# Editing a minibinder against UPF0102 protein Pmgp_01191

Target, UPF0102 protein Pmgp_01191 from Bacillota: MTIRRKQLGSKGEEAACQYLKKNGYRILCRNYSCSLGEIDIVAQEGEYLVFVEVRSKSSEGFGLAEESITKRKQSRLRQLAWYYLKAERKTGSDCRFDVIAVEFDLDDRVKRLEHIENAF

Starting minibinder, 84 residues: MSFDELDRRFTDYRERLRRENPGLSAAEIADRVLEEARRLVPADDVDAAGFVYVLAGTYFRRRKLDPAAFRRFRRDYFRHYFRR

A model of the two together, with the target as the first chain:
């Protein structure tokens, strides 16, 4: 992974967090990780816990902002979500999995942001 | 059964149900999906029950299936597997 791709990923996550806060979500955790992998953002919307995968793409063609998440990664994220619910003593909570796709222009400013609710 | 296998079996069931039964109503799909969720989980396996609850709940929301059916399922499920 190049330095540029790491910077876009971090900027994408920050953009997603700011979008979520502006739209009434409360951010509970960023970069939740355990031995199974990582969840980019855990947020609360009303009674829902929202597990968010952030995808970033530049206008130079880097990134996979709109590419489908593999079935294996989907299953891994669902497992991570269950472990998060147990660790936080929230096992009775309803949850969903969202994708936020962020596209940056050549000046690293957000050109487009798409929030796909219930993506998987 | 592992979480990977539970996820795979639940996903395969849902896909096959829709593909092989295009005439089912949303209510019929909802009932069958919840029946399969119950069938997949042994009576005393709280971890499997919790994971399958995540699978079923997210599917219901994604497909906009009847929330009342899911609330009845949730009520019975929590009584059985999770203490309040």
């Amino acid at each position: 992974m190049t330095i540029r791709r790491k910077q876009l990923g971090s900027k994408g996550e920050e953009a997603a967090c700011q979008y979520l806060k502006k739209n009434g979500y409360r951010i509970l955790c960023r970069n939740y990780s355990c031995s199974l992998g990582e969840i980019d953002i855990v947020a609360q919307e009303g009674e829902y816990l929202v597990f968010v995968e952030v995808r970033s793409k530049s206008s130079e063609g880097f990134g996979l902002a709109e590419e489908s998440i593999t079935k294996r990664k989907q299953s891994r994220l669902r497992q991570l979500a269950w472990y998060y619910l147990k660790a936080e003593r929230k096992t009775g909570s309803d949850c969903r999995f969202d994708v936020i796709a962020v596209e940056f222009d050549l000046d690293d400013r957000v050109k487009r942001l798409e929030h796909i609710e219930n993506a998987f | 059964m592992s979480f990977d296998e539970l996820d795979r079996r639940f996903t395969d069931y849902r896909e096959r149900l829709r593909r092989e039964n295009p005439g089912l109503s949303a209510a019929e799909i909802a009932d069958r999906v919840l029946e399969e969720a119950r069938r997949l989980v042994p009576a005393d396996d709280v971890d499997a029950a919790g994971f399958v609850y995540v699978l079923a709940g997210t599917y219901f929301r994604r497909r906009k299936l009847d929330p009342a059916a899911f609330r009845r399922f949730r009520r019975d499920y929590f009584r059985h597997y999770f203490r309040r």

The site on the target combines a helical face, carrying S75, R78, Q79, W82 and K86, with strand residues Y48, C95, R96 and F97 and the loops around D94 and N118. The binder meets it with helices 1, 3 and 4. All structures and binding effects described here are computed, not measured. Each design edits the binder and is compared with the running best, initially the starting sequence.

1. What does D44S do in a binder loop? Prediction: Binding is improved. Neither aspartate nor serine holds a steady contact with the target, so the contacts do not explain why removing this charge helps. D44S is carried forward.

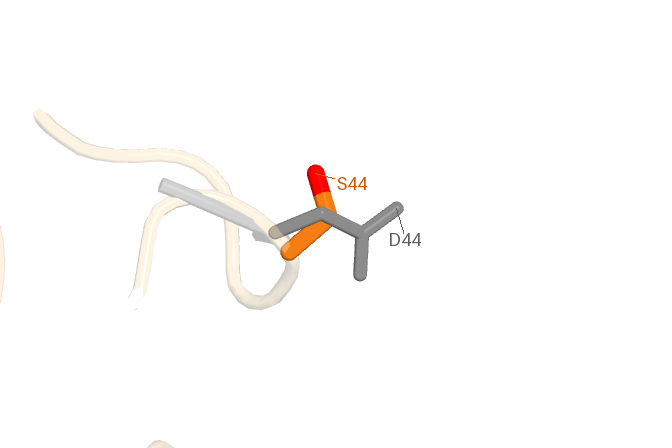
D44S, with the old side chain gray and the new one orange; target residues, blue in close-ups, are too distant to appear here. Here and below, any dashes link polar atoms that lie close in one sampled model; only those that persist from model to model count as bonds in the text.

2. How does Y53K fare in helix 3? Prediction: Binding is essentially unchanged, and the running best stands. Tyrosine hydrogen-bonds to target D94, whereas lysine reaches the backbone of target T91 and G92. Binder R74 and F78 lose their contacts with target G92, so gains and losses may cancel.

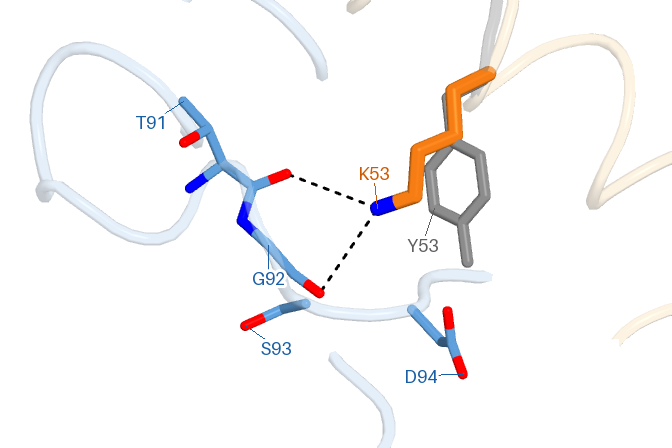
Y53K beside target T91, G92, S93 and D94.

3. What follows from D7E/R62Q, in helices 1 and 3? Prediction: The pair reduces binding and is set aside. The longer glutamate keeps the hydrogen bond to target S75 and the salt bridge to target R78. Glutamine still touches target F120 but loses arginine's hydrogen bonds to the backbone of target N118 and A119. That loss is a plausible cause, though neither edit is isolated.

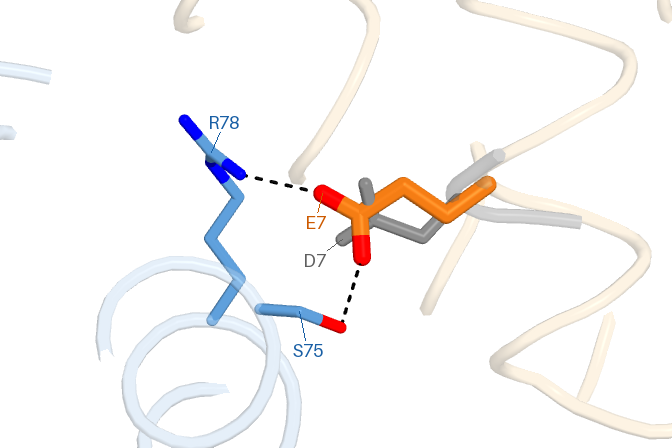
D7E with target S75 and R78.

4. What is the effect of V54G in helix 3? Prediction: Binding is greatly reduced, so valine stays. It rests against target C95 and F97, while the glycine design cannot be placed reliably on the target. Glycine probably empties a hydrophobic contact and may also loosen the helix.

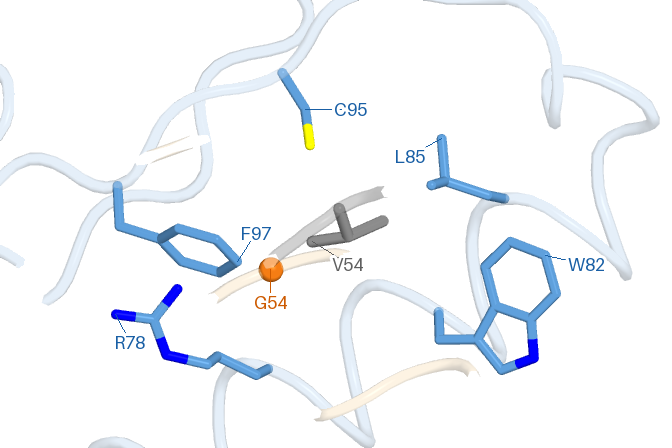
V54G among target R78, W82, L85, C95 and F97.

5. What about T58A/F70P, in helices 3 and 4? Prediction: Binding is reduced, and neither edit is kept. Threonine's contact with target F97 and phenylalanine's with target D94 disappear, and the binder shifts. Alanine may be too short, or proline may distort its helix; the design cannot separate these causes.

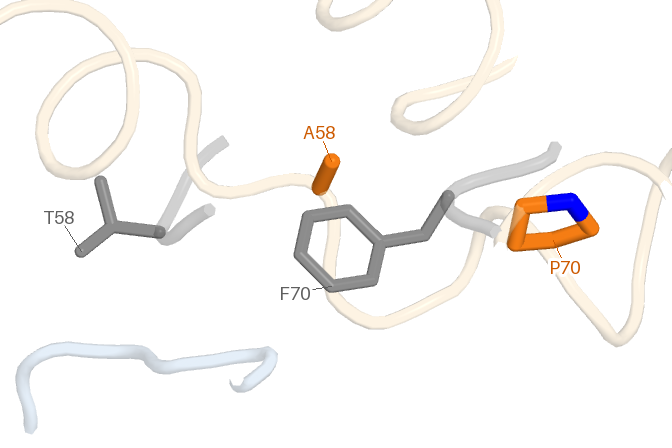
T58A/F70P, with the old binder laid onto the new pose and no target residue near enough to draw.

6. How does F51Y/R74Y, in helices 3 and 4, compare? Prediction: A large reduction in binding rules the pair out. Phenylalanine lies against target R78, Q79 and W82; the more polar tyrosine hydrogen-bonds to target S75 and leaves W82. At binder position 74, tyrosine loses both the salt bridge to target D94 and the hydrogen bond to the target G92 backbone. Either edit could be responsible.

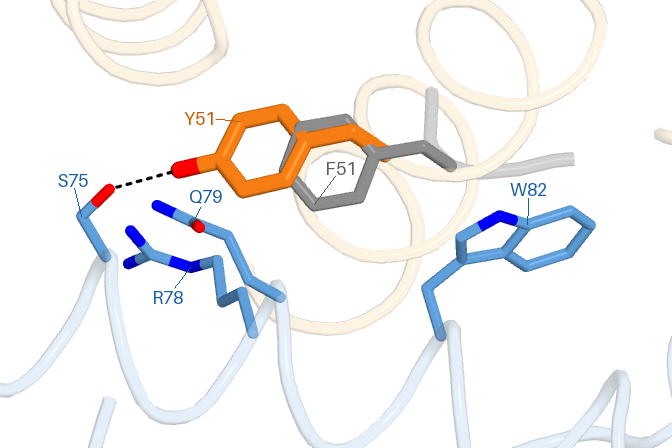
F51Y with target S75, R78, Q79 and W82.

7. What does R14A do in helix 1? Prediction: Binding is reduced, and arginine is retained. Neither side chain touches the target steadily, yet binder F3 and F51 lose contact with target W82. The effect may be indirect, through the seating of the helices.

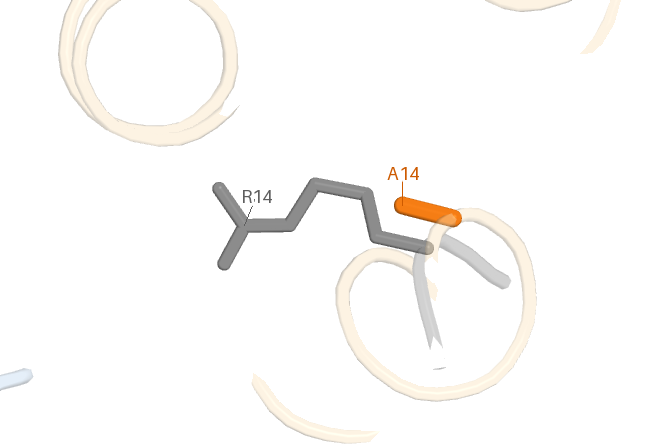
R14A, with no target residue close enough to show.

8. What comes of F51W/V54L in helix 3? Prediction: Binding is sharply reduced, so both edits are dropped. Tryptophan keeps target Q79 and W82 but loses R78. Leucine keeps target C95 and trades F97 for A81, W82 and L85. Helix 1 contacts also rearrange, suggesting that the combined bulk disturbs the fit.

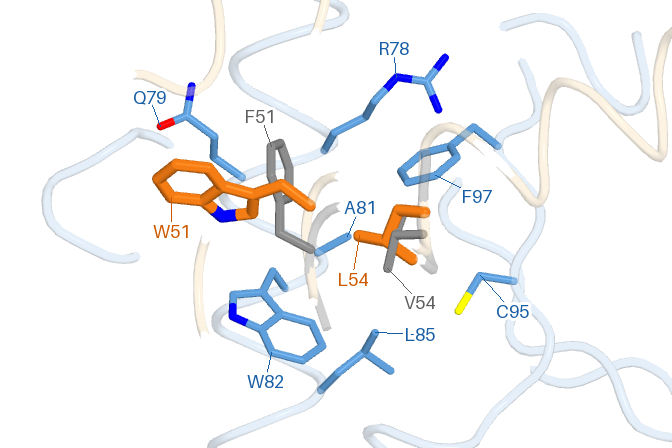
F51W/V54L among target R78, Q79, A81, W82, L85, C95 and F97.

9. How does Y53S fare in helix 3? Prediction: Serine reduces binding and is not adopted. The hydrogen bond to target D94 goes, and binder F3 and F51 leave target W82. Since lysine is tolerated here, a side chain long enough to reach the target loop may matter more than an aromatic ring.

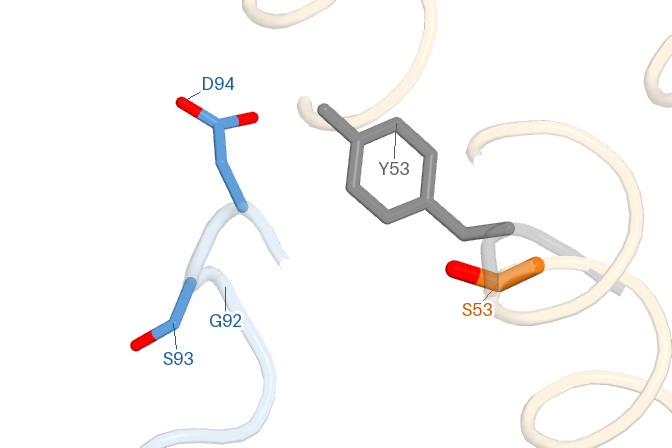
Y53S near target G92, S93 and D94.

10. What follows from T11M/R74K, in helices 1 and 4? Prediction: Binding is improved, and both edits join the running best. Threonine only grazes target R78, whereas the longer, nonpolar methionine settles against it. Lysine preserves the salt bridge to target D94 but gives up the hydrogen bond to the target G92 backbone. The added packing is a plausible benefit, though neither edit is tested alone.

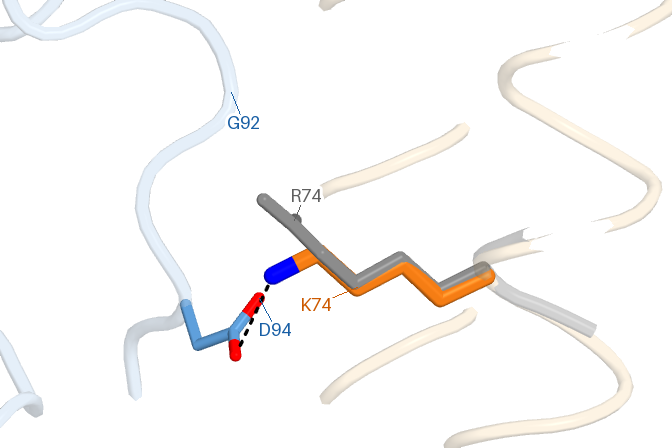
R74K with target G92 and D94.

11. What is the effect of R72Q in helix 4? Prediction: Binding is about the same, and the edit is left out. Neither residue makes a lasting target contact, consistent with this charge mattering little to the interface.

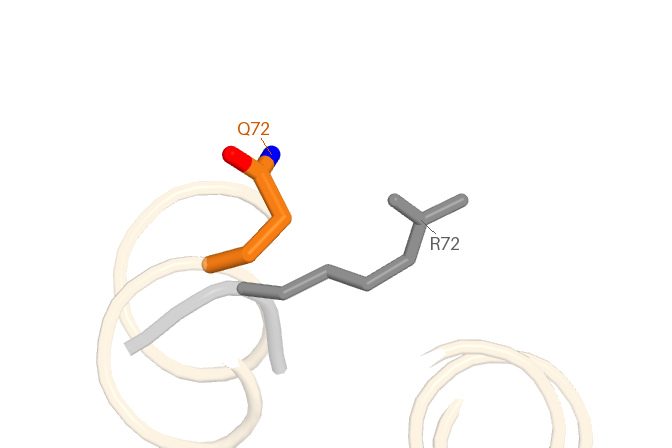
R72Q, with no target residue within drawing range.

12. What about F3L in helix 1? Prediction: Leucine leaves binding effectively unchanged, so phenylalanine stays. Both touch target Q79 and W82, and leucine adds Y83. Binder D47 meanwhile exchanges its hydrogen bonds to target W82 for packing. An aliphatic side chain apparently covers this surface about as well as a ring.

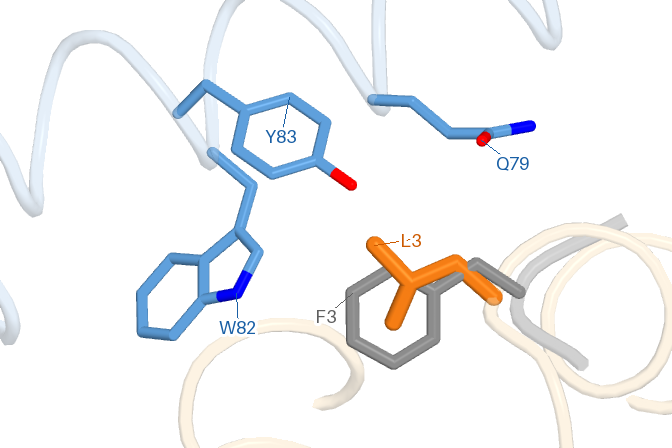
F3L beside target Q79, W82 and Y83.

13. How does D7F/R61M, in helices 1 and 3, compare? Prediction: Binding is greatly reduced, and the pair is discarded. Phenylalanine spreads over target K71, Q74, S75 and R78 but cannot supply aspartate's hydrogen bond or salt bridge. Methionine removes a positive charge near target R96, but also the hydrogen bonds to target Y48 and N118. Lost polar pairing at either position could explain the result.

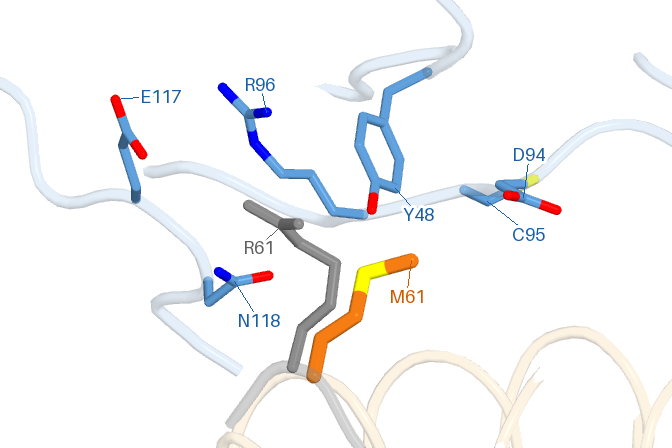
R61M among target Y48, D94, C95, R96, E117 and N118.

14. What comes of R38K/K74R, in helices 2 and 4? Prediction: Binding is roughly unchanged, leaving the running best in place. Binder position 38 has no steady target contact either way, and both lysine and arginine at 74 pair with target D94. This hints that T11M drives the gain in design 10.

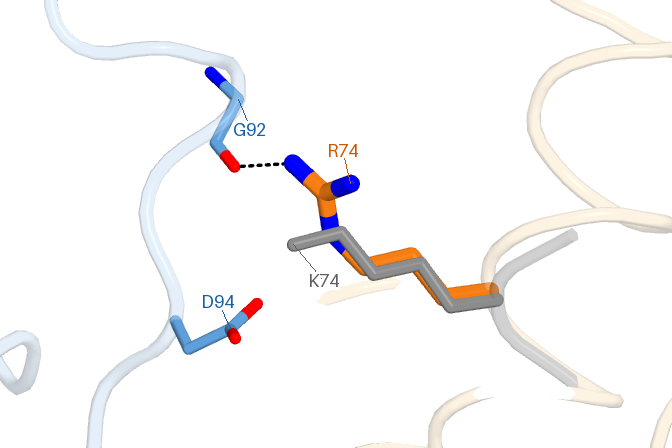
K74R with target G92 and D94.

15. What does R61N/K74R do in helices 3 and 4? Prediction: It reduces binding and is not carried forward. Asparagine still hydrogen-bonds to target Y48 and adds the target C95 backbone, but loses target R96 and N118. Arginine at 74 keeps the salt bridge and appears tolerated in design 14, so the shorter side chain at 61 is the likelier cause.

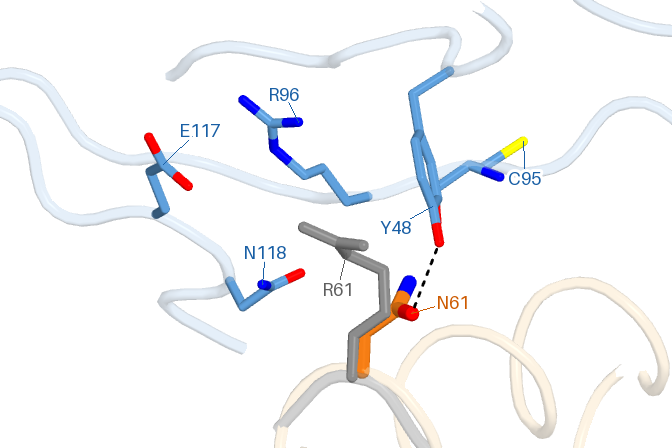
R61N with target Y48, C95, R96, E117 and N118.

16. How does D7Y fare in helix 1? Prediction: Binding is strongly reduced, so aspartate remains. Tyrosine touches target K71, S75 and R78 and hydrogen-bonds to Q74, but the salt bridge is gone and binder M11 loses target R78. A compact acid seems better suited to this positively charged patch than a bulky ring.

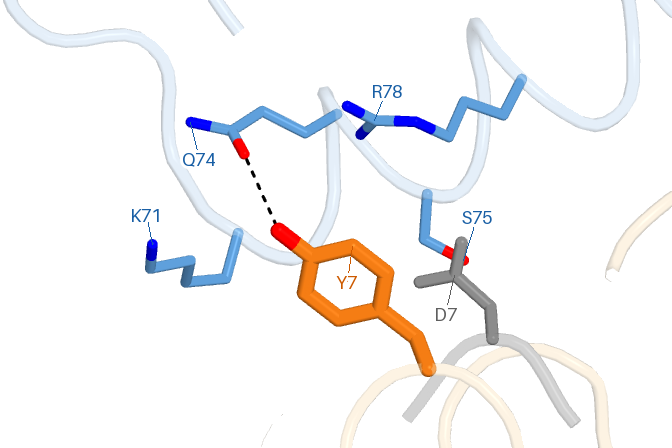
D7Y beside target K71, Q74, S75 and R78.

17. What follows from D4H/F51L, in helices 1 and 3? Prediction: Binding is reduced, and the running best stands. The hydrogen bond from binder position 4 moves from target Q79 to S75. Leucine retains target R78 but misses Q79 and W82. Poorer coverage of the target helix may be the cost, though the edits are not separated.

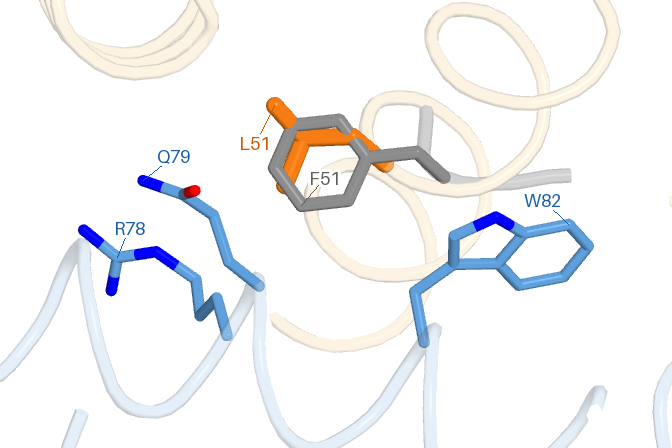
F51L with target R78, Q79 and W82.

18. What is the effect of F51Q in helix 3? Prediction: Glutamine greatly reduces binding and is not kept. It touches target W82 but no longer R78 or Q79. This single edit suggests that the target helix needs a broad nonpolar face, which a flexible amide cannot offer.

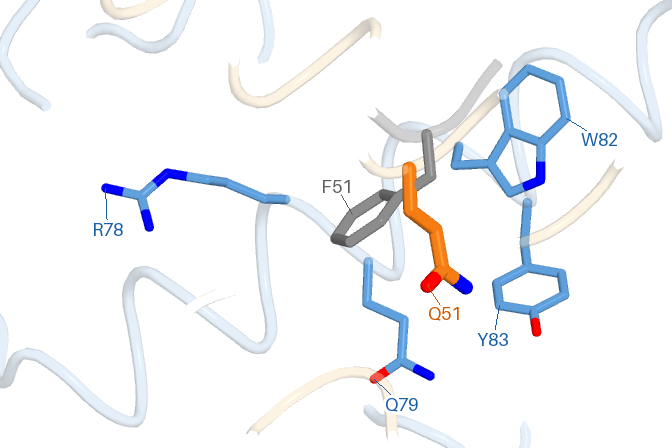
F51Q near target R78, Q79, W82 and Y83.

19. What about F51D/K74R, in helices 3 and 4? Prediction: Binding is heavily reduced, and both edits are dropped. Aspartate loses target R78 and only brushes Q79 and W82, while arginine contacts target G92 without the salt bridge to D94. Since arginine is tolerated in design 14, replacing the ring with a short, charged group is probably the main cause.

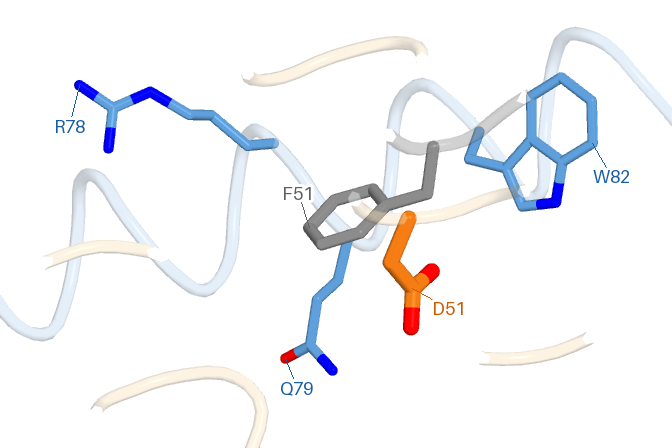
F51D with target R78, Q79 and W82.

The overall best is design 10, which carries T11M/D44S/R74K. Its predicted binding is greatly improved over the start, and its interface is modelled with confidence.

Final sequence: MSFDELDRRFMDYRERLRRENPGLSAAEIADRVLEEARRLVPASDVDAAGFVYVLAGTYFRRRKLDPAAFRRFKRDYFRHYFRR

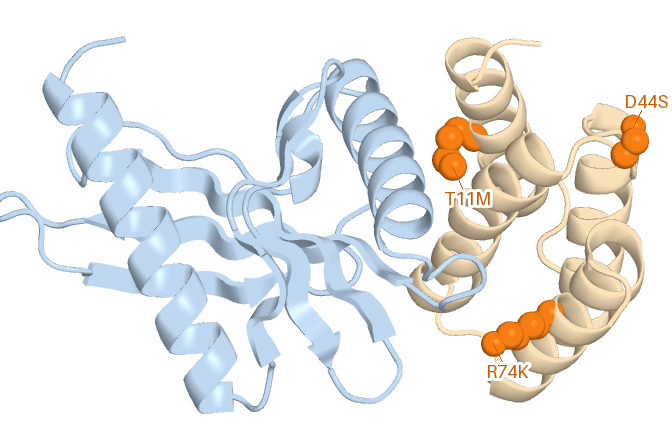
The final complex, with the target pale blue, the binder pale orange and the T11M/D44S/R74K side chains as orange spheres.

The predictions favor a closely fitted hydrophobic centre: binder F51 across target R78, Q79 and W82, and binder V54 on target C95 and F97. Beside it, they favor methionine at 11 against target R78, though this edit is never isolated, and accept phenylalanine or leucine at 3.

Around that centre, they favor aspartate at 7 for target S75 and R78, lysine or arginine at 74 for target D94, and a long hydrogen-bonding side chain at 53. Paired edits also support keeping binder R61 and R62, which reach the loop around target N118. Away from direct contact, binder S44 and R14 are preferred.

The predictions argue against glycine at 54, polar replacements at 51, enlarging 51 and 54 together, aromatic rings at 7, serine at 53 and the T58A/F70P pair.